Side-chain substitutions in a minibinder against a ubiquitin-like protein

The starting design was an 87-residue helical minibinder that rested its second and third helices against a ubiquitin-like protein from Gelria sp. Kuro-4. All structures and changes in binding described here were computed, and none was measured experimentally.

Target sequence: MDKRSVNVKFLGEFRDLAGTEQMMVVLESRHTLRDLIHQLCKCVPMLQTLLLKPREEGLAPFSMILNGKEVYSLGDLSQIVPDGSEVTFFFWGVGG

Starting binder sequence: PILERLLRFAESVVESEDLRRVLYRAHGAFSKAASKVLVDGDRSEESVEKALKLAKNLQQFVLEVADPSHREEIEKAFKEVKDALTQ

This is the structural model for those sequences.
Amino acid sequence: MDKRSVNVKFLGEFRDLAGTEQMMVVLESRHTLRDLIHQLCKCVPMLQTLLLKPREEGLAPFSMILNGKEVYSLGDLSQIVPDGSEVTFFFWGVGG
Amino acid sequence: PILERLLRFAESVVESEDLRRVLYRAHGAFSKAASKVLVDGDRSEESVEKALKLAKNLQQFVLEVADPSHREEIEKAFKEVKDALTQ
Repeated sequence: MDKRSVNVKFLGEFRDLAGTEQMMVVLESRHTLRDLIHQLCKCVPMLQTLLLKPREEGLAPFSMILNGKEVYSLGDLSQIVPDGSEVTFFFWGVGG
Repeated sequence: PILERLLRFAESVVESEDLRRVLYRAHGAFSKAASKVLVDGDRSEESVEKALKLAKNLQQFVLEVADPSHREEIEKAFKEVKDALTQ
């Protein structure tokens, strides 16, 4: 049983693009933050425009919060997401 | 002073240090845009809309991470800021 359920919450512009405040995402065989982001973009393709957008000044205009702790860098996407985790994607900047 | 007051209030209801780092980044972006309107006097539609969007983003974050007992206080604090932006 490799499936994991992750509760994904959206804040800021991510909420508008996703059309919901939260959704459940199932990760089947690989369980990293990278895998979660890929699955989210499959489920809600519009999120790619903000999640994968190149950064100015090296600072992303959004934050990821895994179980109440900020994920400091998108480069650390190999971090494992435990089953039943809550991951919040917060776009605090402006798109565009 | 209104932007600083908002930050001090938000700090009082966001207790986690990890979450305060997120708060500072979000407030920083908001404050930069809001200062163009409130300090520099740039009340163009583009500048006001940008500041209001960032205030909305920040409010959603504070509401999400703060204890629900603060909801009314949070809504009031952000309403004051939004009113100032749209005078």

On the binder's second helix, Leu19, Val22, Ala26 and Ala29 lay across a largely nonpolar surface that included target Ile65, Phe90 and Trp92, while Arg21 and Arg25 both formed salt bridges with target Glu70. The third helix ran from the target loop at Gly93 and Val94 to the strand bearing Lys9 and Leu11. Along it, binder Asn57 hydrogen-bonded to the target backbone and binder Phe61 sat against target Leu11 and Phe90. Each variant was built on the baseline, meaning the best design up to that point, and compared with it. All substitutions were in the binder.

The first variant changed Leu19 to Ser and Leu54 to Phe, and was predicted to diminish binding. On the second helix, the short, polar serine lost the contact that leucine had made with target Ile65. On the third, phenylalanine kept the contacts with target Gly93 and Val94 and added Trp92, but binder Asn57 lost its hydrogen bond to the backbone of target Phe91. The larger ring may have disturbed the local fit, although the two substitutions could not be separated. Neither was kept.

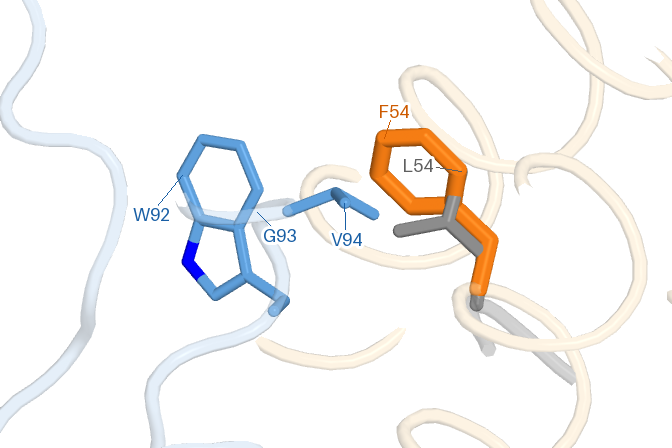
Leu54 to Phe beside target Trp92, Gly93 and Val94, with the old side chain in gray, the new one in orange and target residues in blue. Only one of the repeated predictions is pictured each time, with dashes for its possible hydrogen bonds; a bond that most other predictions lack is treated as absent in the text.

Changing Arg21 to Ser was predicted to be neutral. Arginine had formed a salt bridge with target Glu70 and had both leaned on and hydrogen-bonded to target Tyr72, whereas serine made only a hydrogen bond to Glu70. The long, charged side chain therefore seemed dispensable, perhaps because binder Arg25 also paired with that glutamate. The baseline was unchanged.

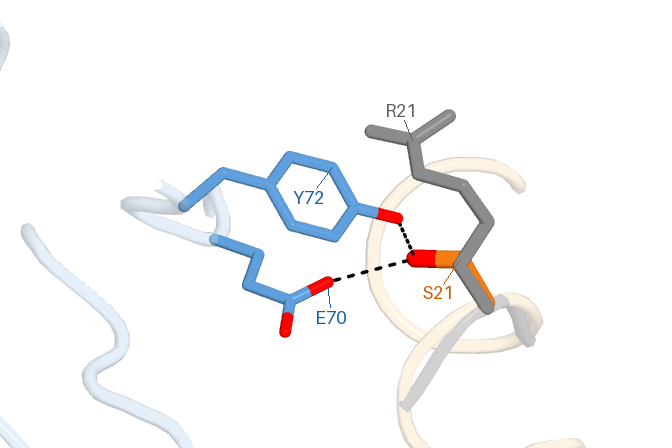
Arg21 to Ser, with target Glu70 and Tyr72.

With Ala26 to Leu, Lys53 to Ser and Glu64 to Gln, predicted affinity fell sharply. No reliable binding pose emerged, so only the original contacts could be examined. Ala26 had fitted against target Phe90 and Trp92, where leucine may have been too bulky. The other two substitutions removed charges that had paired with target Glu13 and Lys9, respectively. The loss could not be assigned to any one change, and the variant was discarded.

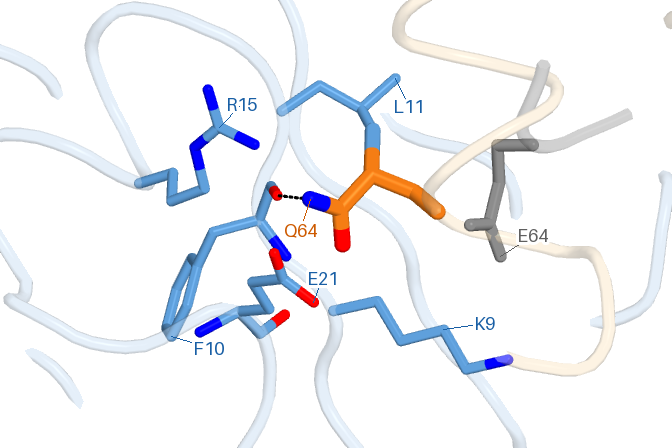
Glu64 to Gln, with target Lys9, Phe10, Leu11, Arg15 and Glu21.

A variant combining Arg25 to Glu, Ala26 to Gln and Asn57 to Glu was far less likely to bind, by the model. Again the binder could not be placed with confidence. Glutamate at position 25 would set a negative charge near target Glu70, and glutamine would put a larger, polar group against two target aromatic rings. Glutamate at position 57 lacks the amide with which asparagine can donate hydrogen bonds to a backbone. Any of these could have contributed, and none was retained.

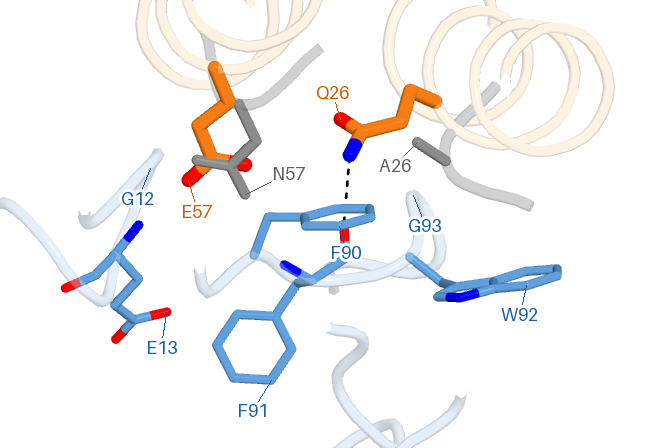
Asn57 to Glu and Ala26 to Gln, with target Gly12, Glu13 and Phe90 through Gly93.

Replacing Asn57 with Tyr was predicted to be beneficial. Asparagine had touched target Gly12 and hydrogen-bonded to the backbone at Phe91 and Gly93. Tyrosine gave up those bonds, lay against target Gly12 and Glu13, and hydrogen-bonded to Asp16. Glycine leaves room for a flat ring to approach the main chain, and the gain plausibly came from covering this surface while the hydroxyl reached a polar partner. It came even though binder Glu64 now lay near the similarly charged target Glu86. This variant became the baseline.

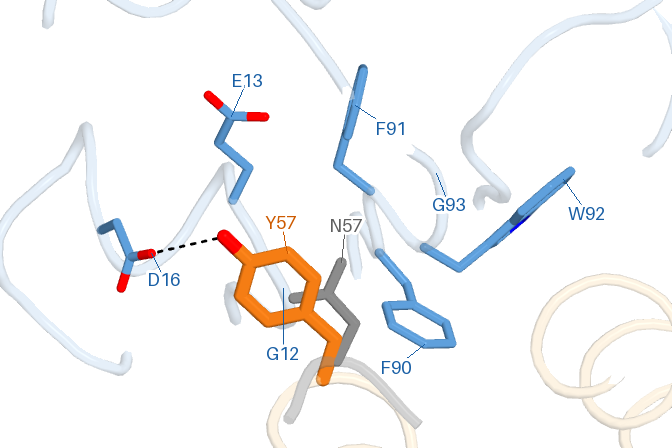
Asn57 to Tyr, with target Gly12, Glu13, Asp16 and Phe90 through Gly93.

When Leu54 was changed to Phe and Phe61 to Gln, the modelled interface deteriorated markedly. Phe54 met target Phe91 rather than Gly93. Gln61 still touched target Leu11 and Phe90 and added a hydrogen bond to the backbone of Phe91, but it brought a polar amide onto a hydrophobic patch. Binder Tyr57 and Val65 gained contacts with target Phe91 and Phe90, respectively, while Val22, Ala26 and Ala29 each lost one. This suggested that the second helix had become less well seated. The baseline stood.

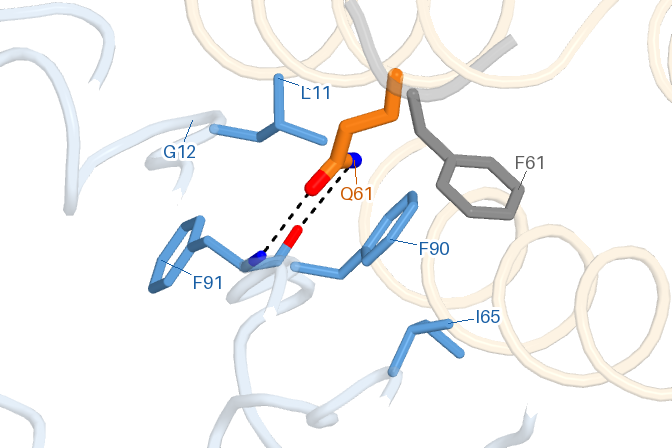
Phe61 to Gln, with target Leu11, Gly12, Ile65, Phe90 and Phe91.

Arg25 to Phe together with Lys56 to His left predicted affinity about where it was. Phenylalanine preserved the contact with target Trp92 but could not pair with Glu70. On the third helix, histidine lost the salt bridge that Lys56 made with target Asp16 in the baseline. Neither ion pair appeared essential, though relief of the close approach between binder Glu64 and target Glu86 may have offset some of the cost. The pair was not adopted.

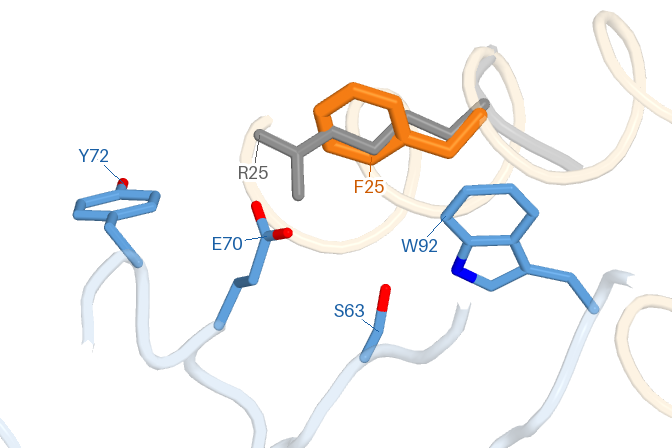
Arg25 to Phe, with target Ser63, Glu70, Tyr72 and Trp92.

The combination of Arg25 to Lys, Leu58 to Asn and Asp67 to Ser was predicted to boost binding. Lysine kept the salt bridge with target Glu70 and the contact with Trp92, and also reached Leu59, as suits a side chain with a hydrocarbon stem and a charged tip. Binder Arg21 also regained its packing against target Tyr72. Position 58, in the third helix, and position 67, in the following loop, had no persistent target contact before or after. Lysine offered the most visible explanation, but indirect effects of the other two could not be excluded. All three entered the baseline.

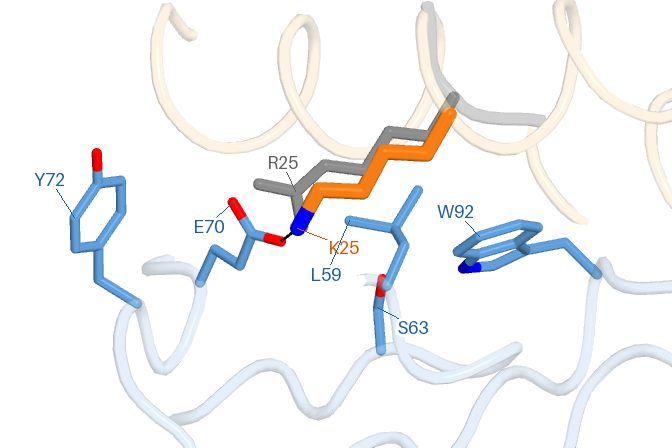
Arg25 to Lys, with target Leu59, Ser63, Glu70, Tyr72 and Trp92.

Introducing Arg21 to Asn, Ala26 to Trp and Leu54 to Val was predicted to be strongly deleterious. Asn21 lost hold of target Glu70 and Tyr72, Trp26 met target Phe91 and Trp92 instead of Phe90 and Trp92, and Val54, like the leucine before it, only grazed the target's terminal loop. The whole binder shifted. Its Glu64 found a hydrogen bond to target Thr88, but Asp18 parted from target Lys69, and Val22 from target Ser63 and Ile65. Since serine had been tolerated at position 21, the bulky tryptophan was the likelier cause, though it was not isolated. The variant was set aside.

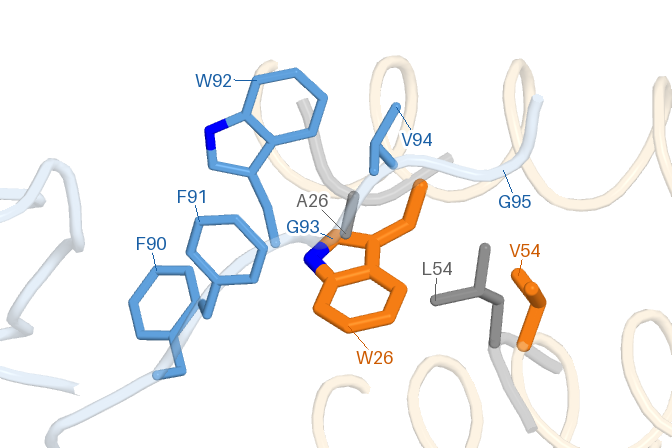
Ala26 to Trp and Leu54 to Val, with target Phe90 through Gly95.

The substitution of Gln60 by Glu made no appreciable difference to predicted binding. From the third helix, glutamine had hydrogen-bonded to the backbone of target Gly12 and rested on Arg15. Glutamate only brushed target Leu11, Gly12 and Arg15, forming no salt bridge despite the nearby positive charge. The original hydrogen bond apparently contributed little, but with nothing gained, Gln60 remained.

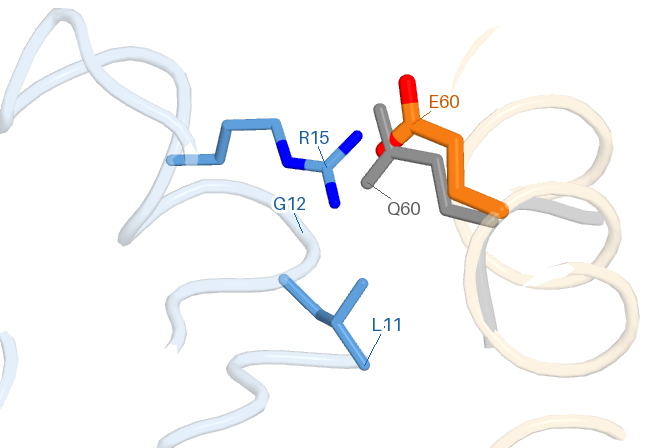
Gln60 to Glu, with target Leu11, Gly12 and Arg15.

Changing Phe61 to Asn caused a large fall in predicted affinity. Asparagine still touched target Phe90 and hydrogen-bonded to the backbone of Phe91, but no longer reached Leu11. As in the Gln61 variant, binder Tyr57 and Val65 gained contacts while Ala26 lost target Phe90, and here binder Gln60 also left target Arg15. This single substitution indicated that a hydrogen bond was a poor exchange for a large ring covering the hydrophobic patch. Phe61 was retained.

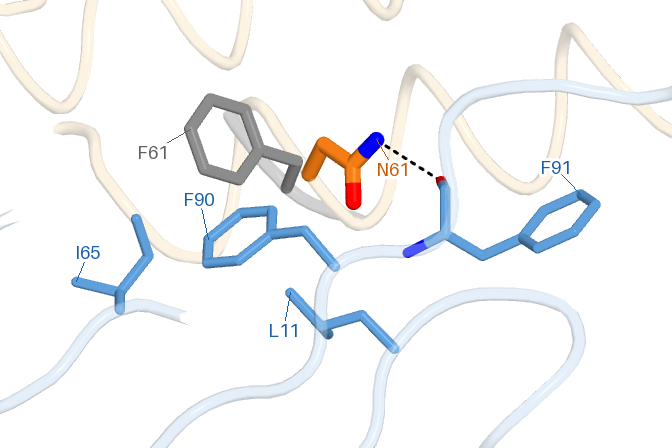
Phe61 to Asn, with target Leu11, Ile65, Phe90 and Phe91.

With Pro1 changed to Ser and Lys56 to Arg, the modelled interface improved. The binder's first residue made no lasting target contact in either form. Arginine maintained the salt bridge with target Asp16, and the neighboring binder Tyr57 now packed against that aspartate too. The broad guanidinium group may have helped organize this polar cluster, although its effect was not separated from that of Ser1. Both were carried into the baseline.

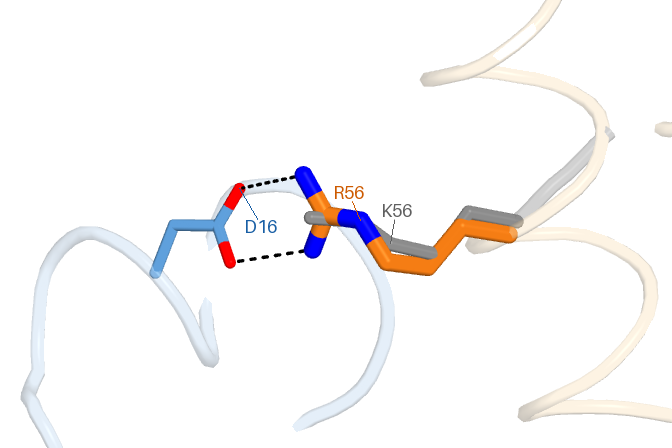
Lys56 to Arg, with target Asp16.

Ser31 to Ala and Ala55 to Leu were together predicted to be neutral. These positions, in the second and third helices respectively, had no regular contact with the target before or after. The added hydrophobic character thus had no evident route to improving the interface, and the baseline was kept.

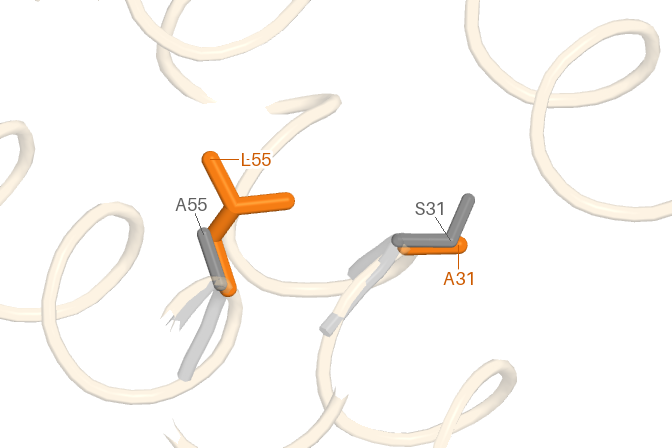
Ser31 to Ala and Ala55 to Leu, with no target residue near enough to be drawn.

The variant carrying Leu19 to Phe and Arg21 to Met was predicted to diminish binding severely. It gave no dependable pose. Phenylalanine may have been too large for the space leucine occupied beside target Ile65, and methionine could not reproduce arginine's polar bonds to target Glu70 and Tyr72. The earlier tolerance of Ser21 pointed toward crowding at position 19, but this remained an inference. Both substitutions were dropped.

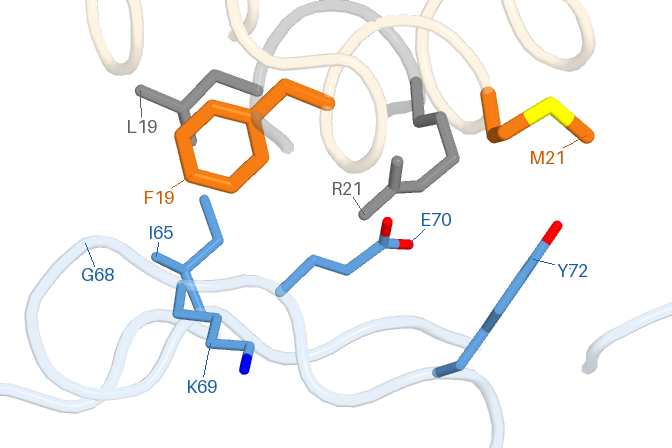
Leu19 to Phe and Arg21 to Met, with target Ile65, Gly68, Lys69, Glu70 and Tyr72.

After Arg56 to Lys, Phe61 to Tyr and Glu64 to Asp, the design was about as likely to bind, by the model, as the baseline. Lys56 and Asp64 preserved the salt bridges with target Asp16 and Lys9, respectively, although binder Tyr57 no longer packed on Asp16. Tyr61 covered target Leu11 and Phe90 and extended to Ile65. Its tolerance, in contrast to the two amides, supported the importance of a ring here, though small gains and losses may have cancelled. The baseline did not change.

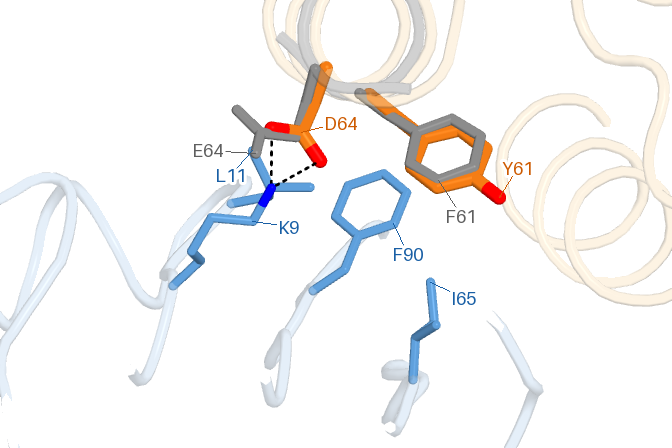
Phe61 to Tyr and Glu64 to Asp, with target Lys9, Leu11, Ile65 and Phe90.

Pairing Leu19 to Glu with Glu64 to Arg left the modelled interface neither better nor worse. Glu19 gave up target Ile65 and scarcely reached Gly68, while binder Phe61 picked up a contact with Ile65. Arg64 still lay along target Lys9 and Leu11, but it replaced the salt bridge to Lys9 with a meeting of positive charges and ended the like-charge approach to target Glu86. With opposite target charges on either side, position 64 may have had little net preference, and Leu19 also appeared replaceable. Neither change was adopted.

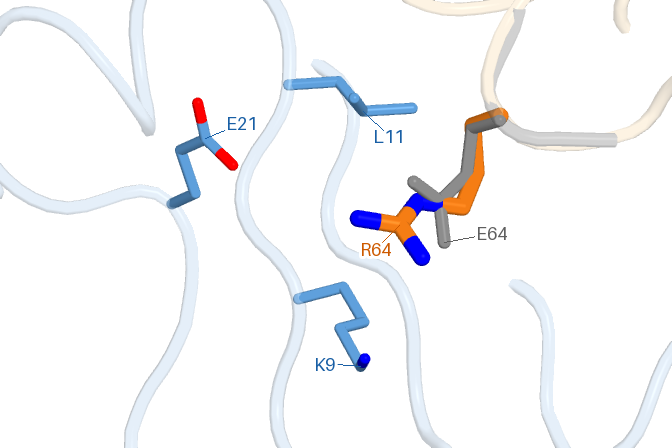
Glu64 to Arg, with target Lys9, Leu11 and Glu21.

The best design overall was the baseline established by Pro1 to Ser and Lys56 to Arg, which also carried Arg25 to Lys, Asn57 to Tyr, Leu58 to Asn and Asp67 to Ser. It was predicted to bind far better than the starting design, and its interface was modelled with confidence.

Final binder sequence: SILERLLRFAESVVESEDLRRVLYKAHGAFSKAASKVLVDGDRSEESVEKALKLARYNQQFVLEVASPSHREEIEKAFKEVKDALTQ

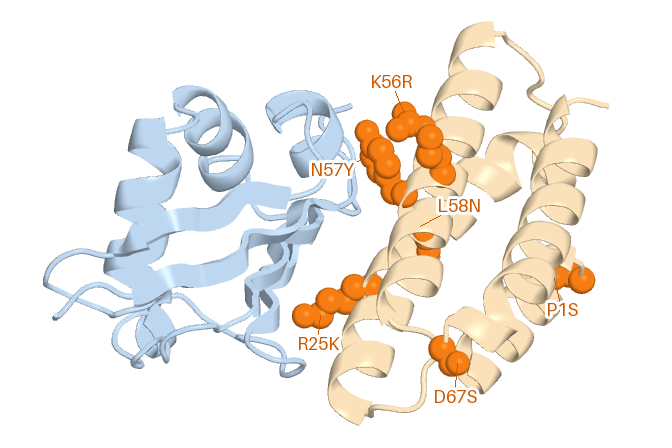
The final complex, with the target in pale blue, the binder in pale orange and side chains that differ from the start as orange spheres.

Taken together, the predictions favored close coverage of the target's hydrophobic surface at Leu11, Ile65, Phe90 and Trp92. Binder position 61 called for an aromatic ring, either phenylalanine or tyrosine. Tyrosine at position 57, lying over target Gly12 and bonding to Asp16, was the only gain traced to a single substitution. Val22 and Ala29, which were never varied, joined Ala26 in seating the second helix. Around this core, lysine at position 25 and arginine at position 56 suited target Glu70 and Asp16, although each arrived with other changes and neither salt bridge was indispensable. Positions 21, 60 and 64 each tolerated a change of charge.

The predictions argued most clearly against a polar amide at position 61. They also discouraged enlarging Ala26, placing phenylalanine at position 19, replacing Leu54 and introducing acids at positions 25 and 57, with the caveat that these changes were seen only in combination with others.